Refining a nanobody against a YwbE family protein

The nanobody covers a surface of a YwbE family protein made mostly of loops, where small nonpolar and aromatic side chains lie beside lysines and arginines. All structures and outcomes described here are computed from models of the interface, not measured.

Target sequence: MDGKTRSNIYPGLEVDIILKKDQRSGERTRGFVKDLLTKAPFHHRGIKVRLEDGQIGRVIEIFEED

Starting nanobody: QVQLVESGGGLVQPGGSLRLSCAASGFSFEDDPDWTLGWFRQAPGQGLEAVAAISVADDSTYYADSVKGRFTISRDNSKNTLYLQMNSLRAEDTAVYYCAAEDDSDDSDRPPTVYWGQGTLVTVSS

The predicted pose of the binder on its target:
């Protein structure tokens, strides 16, 4: 599931994000969502979140459980 | 400096239509492709609900499930104006509607700046 829709994202989700420093490379960082940093219900590059380890980036993939 | 001014609210019967407008000043939609523009609403005693949004970069859109098929978000860059066409209105659509613009144009690790209008009241009642 992509990370463009805010309502699909909540604390504790496992996600891949793109950090600011990785924008050109597309390198992914895996972690668990701590909180959402934006109010818009949608962003075309992915919703900006903070991970539990403090890293910040745009969600590009959600690993929702079964 | 950045201002958003809503207009077009009012009293309408169930099943009716309204078009809300949001005139923006202090920035241009065309100058910053990563703005996300949207409409939120707040009914009495309720929290703020995201209604619709549009990405300036590619015009991709979002609609809340409660309004899909009834509301259409659009914009006119030459007038620097955002619109919400509301059709088939229901009593539960009664709320103050807010225009919002989120300046998330840099892909940065900081929270974006959000600008809000003052709101326009929409009342759907017989």
């Amino acid at each position: 599931m992509d990370g463009k829709t805010r309502s699909n994202i909540y604390p504790g989700l496992e996600v891949d994000i793109i950090l600011k420093k990785d924008q050109r490379s597309g390198e992914r960082t895996r972690g668990f969502v701590k909180d959402l940093l934006t109010k818009a219900p949608f962003h075309h590059r992915g919703i900006k979140v903070r991970l539990e380890d403090g890293q910040i980036g745009r969600v590009i993939e959600i690993f929702e459980e079964d | 400096q950045v201002q958003l001014v809503e207009s077009g609210g009012g009293l309408v019967q169930p099943g009716g239509s309204l078009r809300l407008s949001c005139a923006a000043s202090g920035f241009s939609f065309e100058d910053d492709p990563d703005w996300t523009l949207g409409w939120f609403r707040q009914a009495p005693g309720q929290g703020l609900e995201a209604v619709a949004a549009i990405s300036v970069a590619d015009d991709s859109t979002y609609y809340a499930d409660s309004v899909k098929g009834r509301f259409t978000i659009s914009r006119d860059n030459s007038k620097n104006t955002l619109y919400l066409q509301m059709n088939s209105l229901r009593a539960e659509d009664t709320a103050v509607y807010y225009c919002a613009a989120e300046d998330d144009s840099d892909d940065s690790d900081r929270p974006p700046t959000v600008y809000w209008g003052q709101g326009t009241l929409v009342t759907v009642s017989s």

At the start, the binder's CDR1, CDR2 and nearby framework meet the target loop running from A40 to R45. CDR3 touches the same loop and extends to target K48, I56 and R58. Each candidate is made from the best design so far, called the template, and compared with it. Changes always refer to binder positions.

Changing V to M at position 114 in CDR3 is predicted to strengthen binding. Valine has no consistent contact with the target, whereas methionine rests against target K39. Its longer, flexible side chain may be better able to reach the hydrocarbon stem of that lysine. This candidate becomes the template.

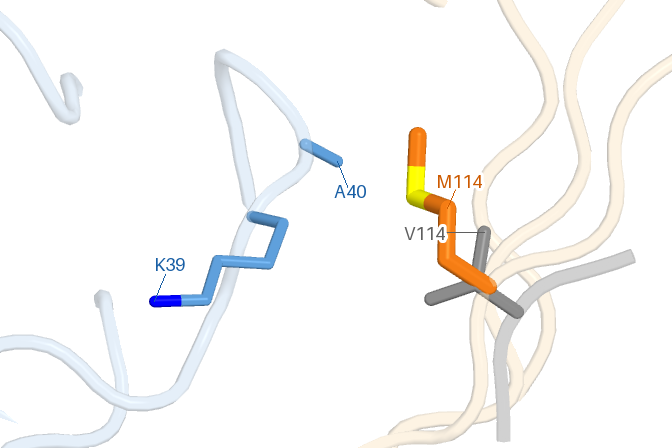
V to M at position 114, with the old side chain in gray, the new one in orange, and target K39 and A40 in blue. Each close-up shows one of several predicted models, with close polar atoms joined by dashes; a bond that most other predictions lack is treated as absent in the text.

With E to D at position 102 in CDR3, the modelled interaction gets weaker. Glutamate lies along target T38, K39 and A40 and hydrogen bonds to the backbone of K39 and A40. Aspartate, one carbon shorter, holds only A40. New hydrogen bonds elsewhere to target F42 and H43 apparently cannot make up for the lost reach, and E102 stays.

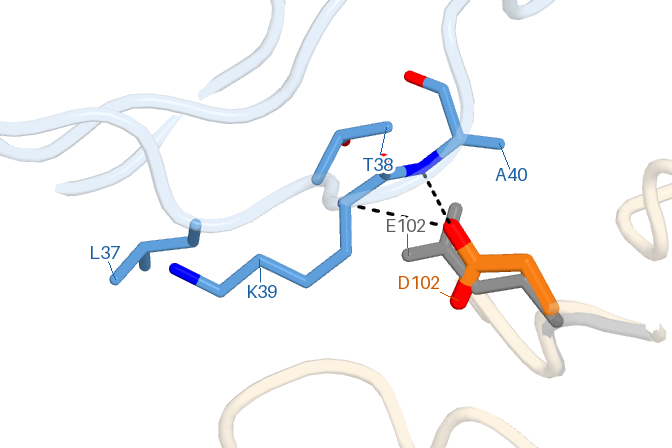
E to D at position 102, beside target L37, T38, K39 and A40.

Changing S to D at position 105 in CDR3 leaves predicted binding about the same. Serine has no regular partner here, while the new residue hydrogen bonds to target K48 and R58. Those bonds use its backbone rather than its acidic side chain, which may be why the added charge brings no clear benefit. The template is unchanged.

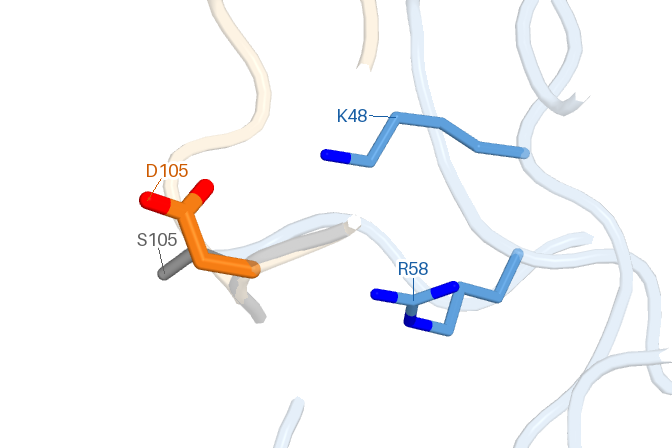
S to D at position 105, with target K48 and R58.

The next candidate combines D to L at position 34 with T to V at position 36, both in CDR1, and predicted binding is weaker. Position 34 goes from grazing target H43 to bonding with it through the binder backbone, and V36 keeps target A40 while adding H43. Elsewhere, binder F40 loses target P41 and binder Y62 loses target T5. These losses may outweigh the local gains, though neither change can be blamed alone. Both are dropped.

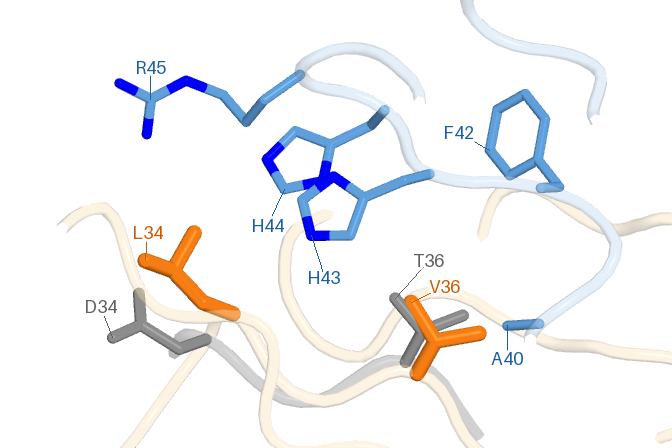
D to L at position 34 and T to V at position 36, near target A40 and F42 through R45.

Pairing D to Y at position 32 in CDR1 with M to V at position 114 is predicted to weaken binding. Neither residue at position 32 engages the target, and the restored valine now touches target K39 just as methionine does. Binder D34 gains a backbone hydrogen bond to target H43, but binder S108 loses its bond to target K48 and binder F40 leaves target P41. The result fits the earlier preference for methionine, although the tyrosine may contribute. The template stands.

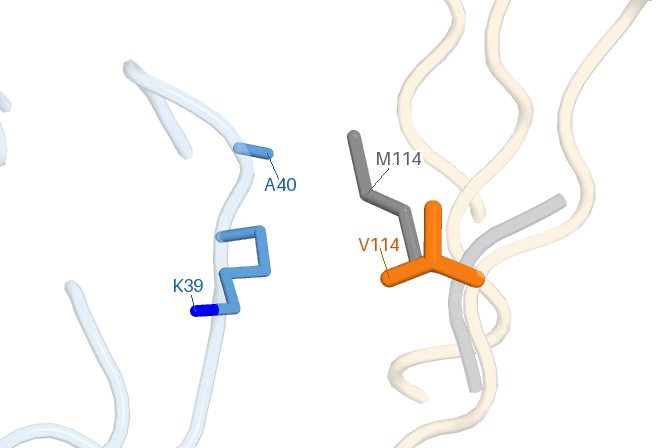
M to V at position 114, beside target K39 and A40.

With E to A at position 30 in CDR1 and R to E at position 110 in CDR3, the modelled interaction is essentially unchanged. Position 30 has no lasting target contact either way, and position 110 only brushes target K48 before and after. Such marginal involvement probably explains why even a charge reversal is tolerated. Neither change is kept.

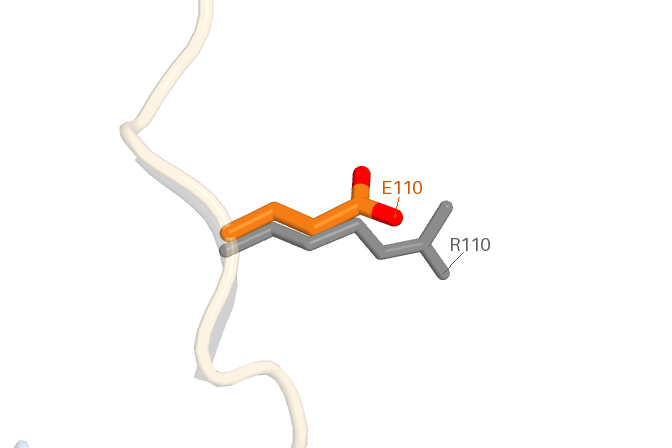
R to E at position 110, with no target residue near enough to draw.

Predicted binding also holds level after T to K at position 61 in CDR2. Neither threonine nor lysine settles against the target, even though the neighbouring binder residues S60 and Y62 both meet target F42. The template keeps threonine.

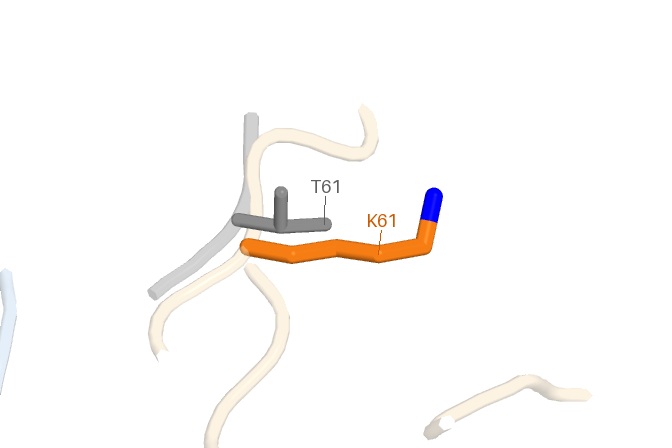
T to K at position 61, with no target residue close enough to show.

Changing T to N at position 36 in CDR1 is predicted to weaken binding greatly. Threonine sits against target A40, but the asparagine candidate cannot be placed reliably on the target, so its contacts are unknown. A polar amide may be a poor substitute for threonine's methyl group beside a small nonpolar residue. T36 remains.

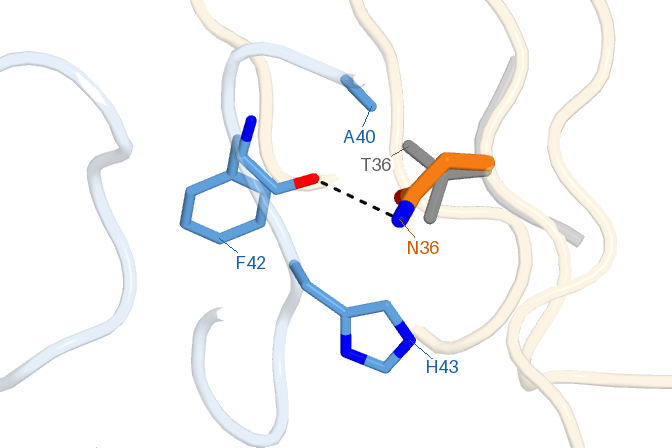
T to N at position 36, with target A40, F42 and H43.

When D to K at position 107 joins P to G at position 112, both in CDR3, the modelled interaction gets much stronger. Position 107 stays peripheral: aspartate skims target K20 and Q23, and lysine skims only K20. Proline leans on target L37 and T38, whereas glycine forms a hydrogen bond between its own backbone and that of L37. Binder D104 also gains contact with target T38.

Glycine has the backbone NH that proline lacks, and its flexibility may let the loop settle closer. No candidate separates the two changes, however, so the gain belongs to the pair. Both join M114 in the new template.

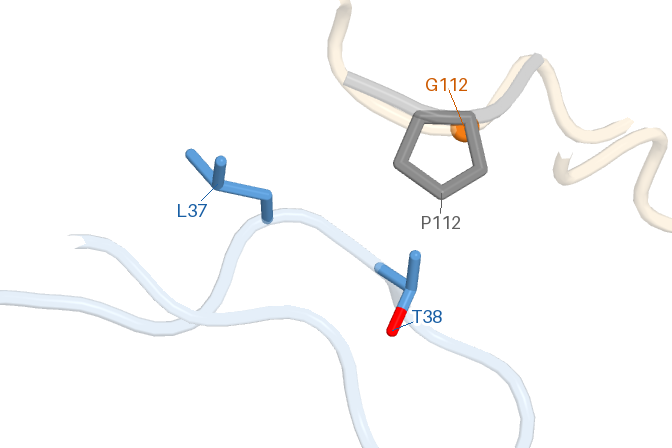
P to G at position 112, beside target L37 and T38.

After S to Y at position 55 in CDR2, predicted binding is much weaker. Serine nestles against target H44 and hydrogen bonds to it, while tyrosine lies against target H43 instead. Binder A57 also loses target H44, and binder D104 loses target H43. The large ring seems to disrupt a closely fitted region, and the template keeps serine.

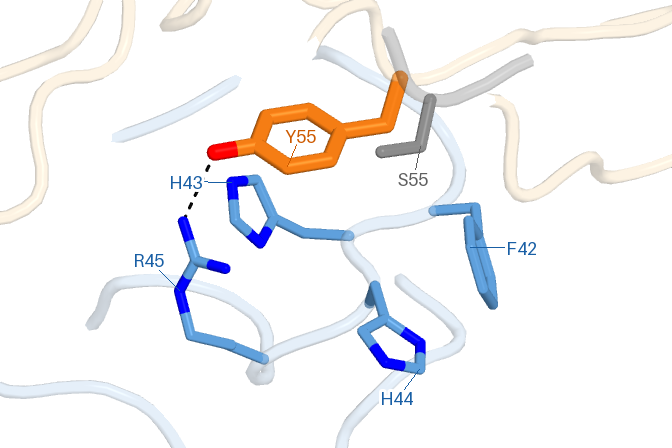
S to Y at position 55, with target F42, H43, H44 and R45.

Combining D to V at position 106 with G to M at position 112, both in CDR3, is predicted to weaken binding sharply. In the template, D106 forms salt bridges with target R45 and R58 and bonds through its backbone to target Q23, while G112 pairs with the backbone of target L37. The candidate has no dependable bound arrangement. Removing an acid beside the arginines, adding bulk at the glycine, or both could be responsible. Neither change is carried forward.

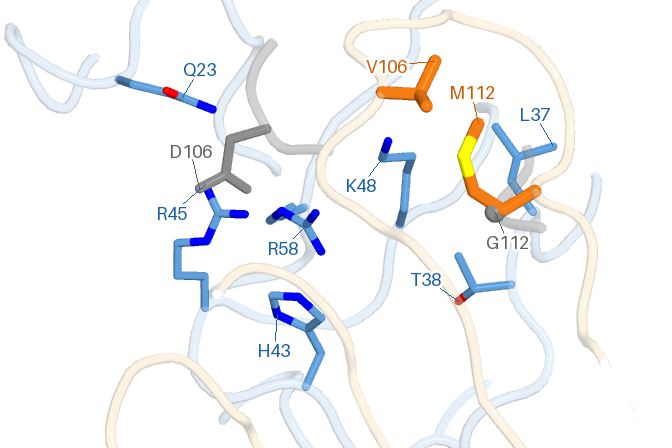
D to V at position 106 and G to M at position 112, with target residues including Q23, L37, R45 and R58.

With P to Y at position 111 in CDR3, the modelled interaction gets much weaker. Proline rests on target L37. Tyrosine keeps that contact, reaches target K39 and hydrogen bonds to target D35, so the contacts do not explain the decline. Proline's rigid ring may help shape the loop, and it stays in the template.

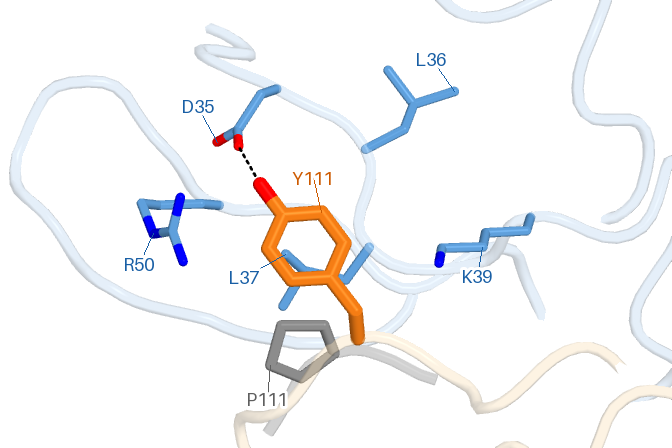
P to Y at position 111, with target residues including D35, L37 and K39.

A candidate carrying S to T at position 55 in CDR2 and K to E at position 107 in CDR3 has far weaker predicted binding. Threonine touches target F42 in place of serine's hydrogen bond to target H44, and binder A57 again loses H44. Position 107 only grazes target K20 with either charge. The contacts suggest that even an extra methyl group disturbs position 55, but the charge reversal could also matter. Both changes are discarded.

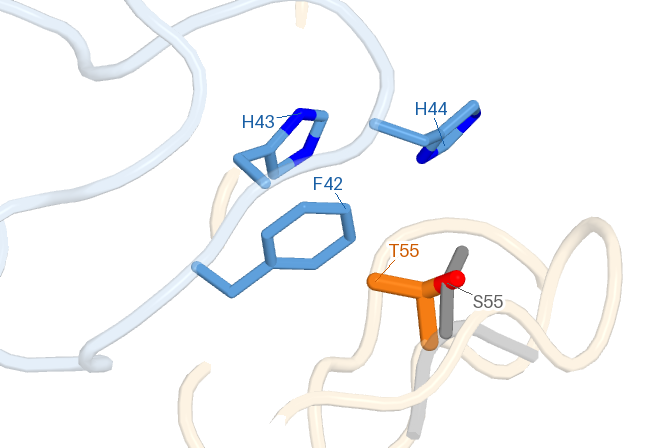
S to T at position 55, beside target F42, H43 and H44.

Changing E to S at position 102 together with P to V at position 111, both in CDR3, makes the modelled interaction much weaker. Serine scarcely reaches target A40 and gives up glutamate's hydrogen bonds to the target backbone. Valine retains proline's contact with target L37 and adds K39. Lost reach and lost loop rigidity would each fit the earlier single changes at these positions, but their shares cannot be separated. The template is retained.

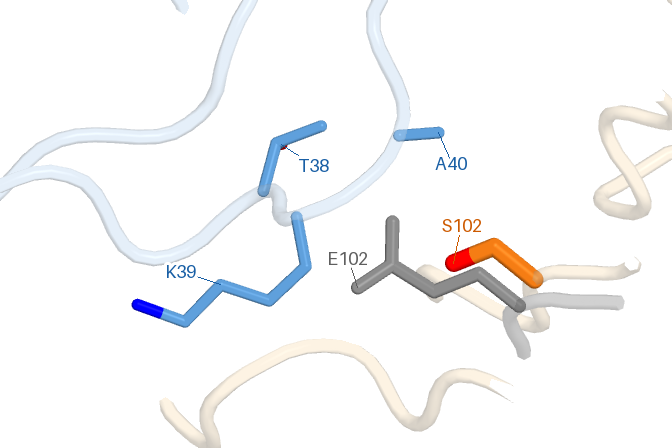
E to S at position 102, with target T38, K39 and A40.

For D to L at position 58 in CDR2 plus D to Q at position 106 in CDR3, predicted binding is weaker. Leucine contacts target H44 just as aspartate does. Glutamine stays against target Q23 and R45 and hydrogen bonds to target R58, but the salt bridges from position 106 disappear. Gains elsewhere, including a salt bridge from binder D34 to target R45, do not compensate. The missing charge at 106 is a plausible cause, though position 58 loses an acid too. Both aspartates stay.

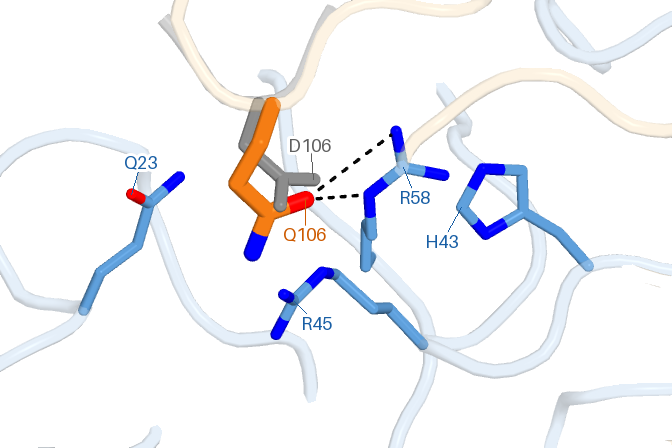
D to Q at position 106, among target Q23, H43, R45 and R58.

Together, S to D at position 55 in CDR2 and E to D at position 102 in CDR3 are predicted to weaken binding. D55 preserves the hydrogen bond to target H44 and adds a salt bridge with target R45. D102, however, loses the bonds to the target backbone and only skims target T38, A40 and H43. The whole binder shifts, gaining contacts with target F42 and H44, while its T36 leaves target A40 and its A50 and A53 leave target P41. The new salt bridge seems unable to offset these losses, and neither change is adopted.

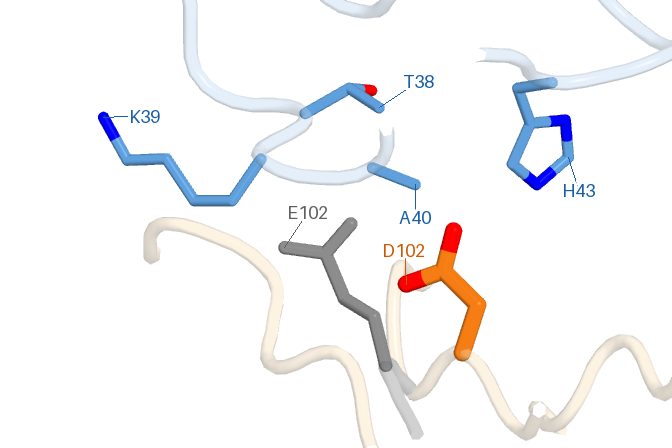
E to D at position 102, with target T38, K39, A40 and H43.

With S to H at position 55 in CDR2, the modelled interaction gets far weaker. Histidine touches target H43 and H44 but lacks serine's hydrogen bond, and binder A57 loses its contact with target H44. As with tyrosine, a ring appears too bulky for this spot. S55 stays.

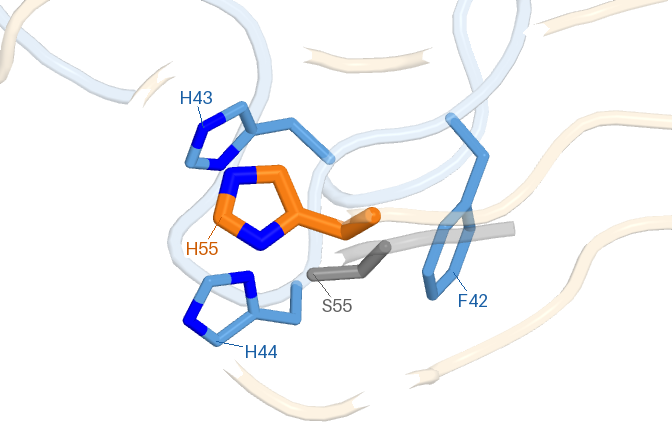
S to H at position 55, beside target F42, H43 and H44.

The best design overall carries V to M at position 114, D to K at position 107 and P to G at position 112. Its predicted binding is much stronger than that of the starting nanobody, and its interface is modelled with confidence.

Final nanobody: QVQLVESGGGLVQPGGSLRLSCAASGFSFEDDPDWTLGWFRQAPGQGLEAVAAISVADDSTYYADSVKGRFTISRDNSKNTLYLQMNSLRAEDTAVYYCAAEDDSDKSDRPGTMYWGQGTLVTVSS

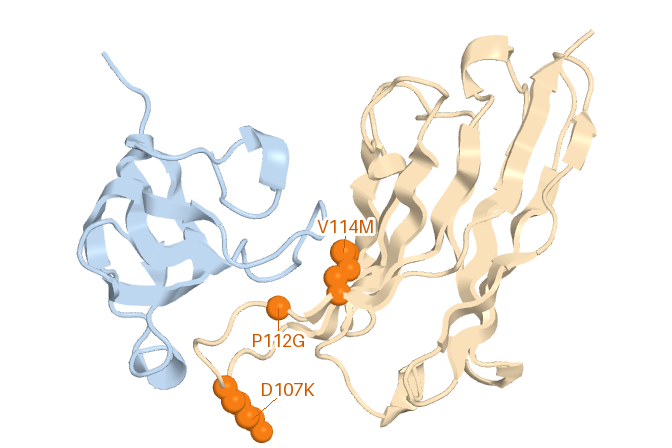
The whole final complex, with the target in pale blue, the binder in pale orange and side chains that differ from the start as orange spheres.

Against this target, the predictions favor a CDR3 that follows the target loop from L37 to A40 closely. That means a glutamate at position 102, long enough to bond to the target backbone, proline at 111 and methionine at 114 against target K39. Glycine at 112 adds a backbone pairing with target L37, although its benefit is seen only together with lysine at 107. Aspartates at 104 and 106 complement the basic patch of target R45, K48 and R58. The case for D104 rests on contacts alone, and that for D106 on contacts and paired changes.

Along the rest of the target loop, the predictions favor threonine at position 36 beside target A40 and a small serine at 55 that hydrogen bonds to target H44. Binder F40, A50, A53 and Y62, none of them varied, surround target P41 with nonpolar surface. Positions 30, 61, 105 and 110 appear tolerant of the changes tried. The models argue against bulk at 55, an amide at 36, a shorter side chain at 102, replacing the proline at 111 and, less certainly, removing the charge at 106. A new contact is expected to help little if it comes at the cost of these existing ones.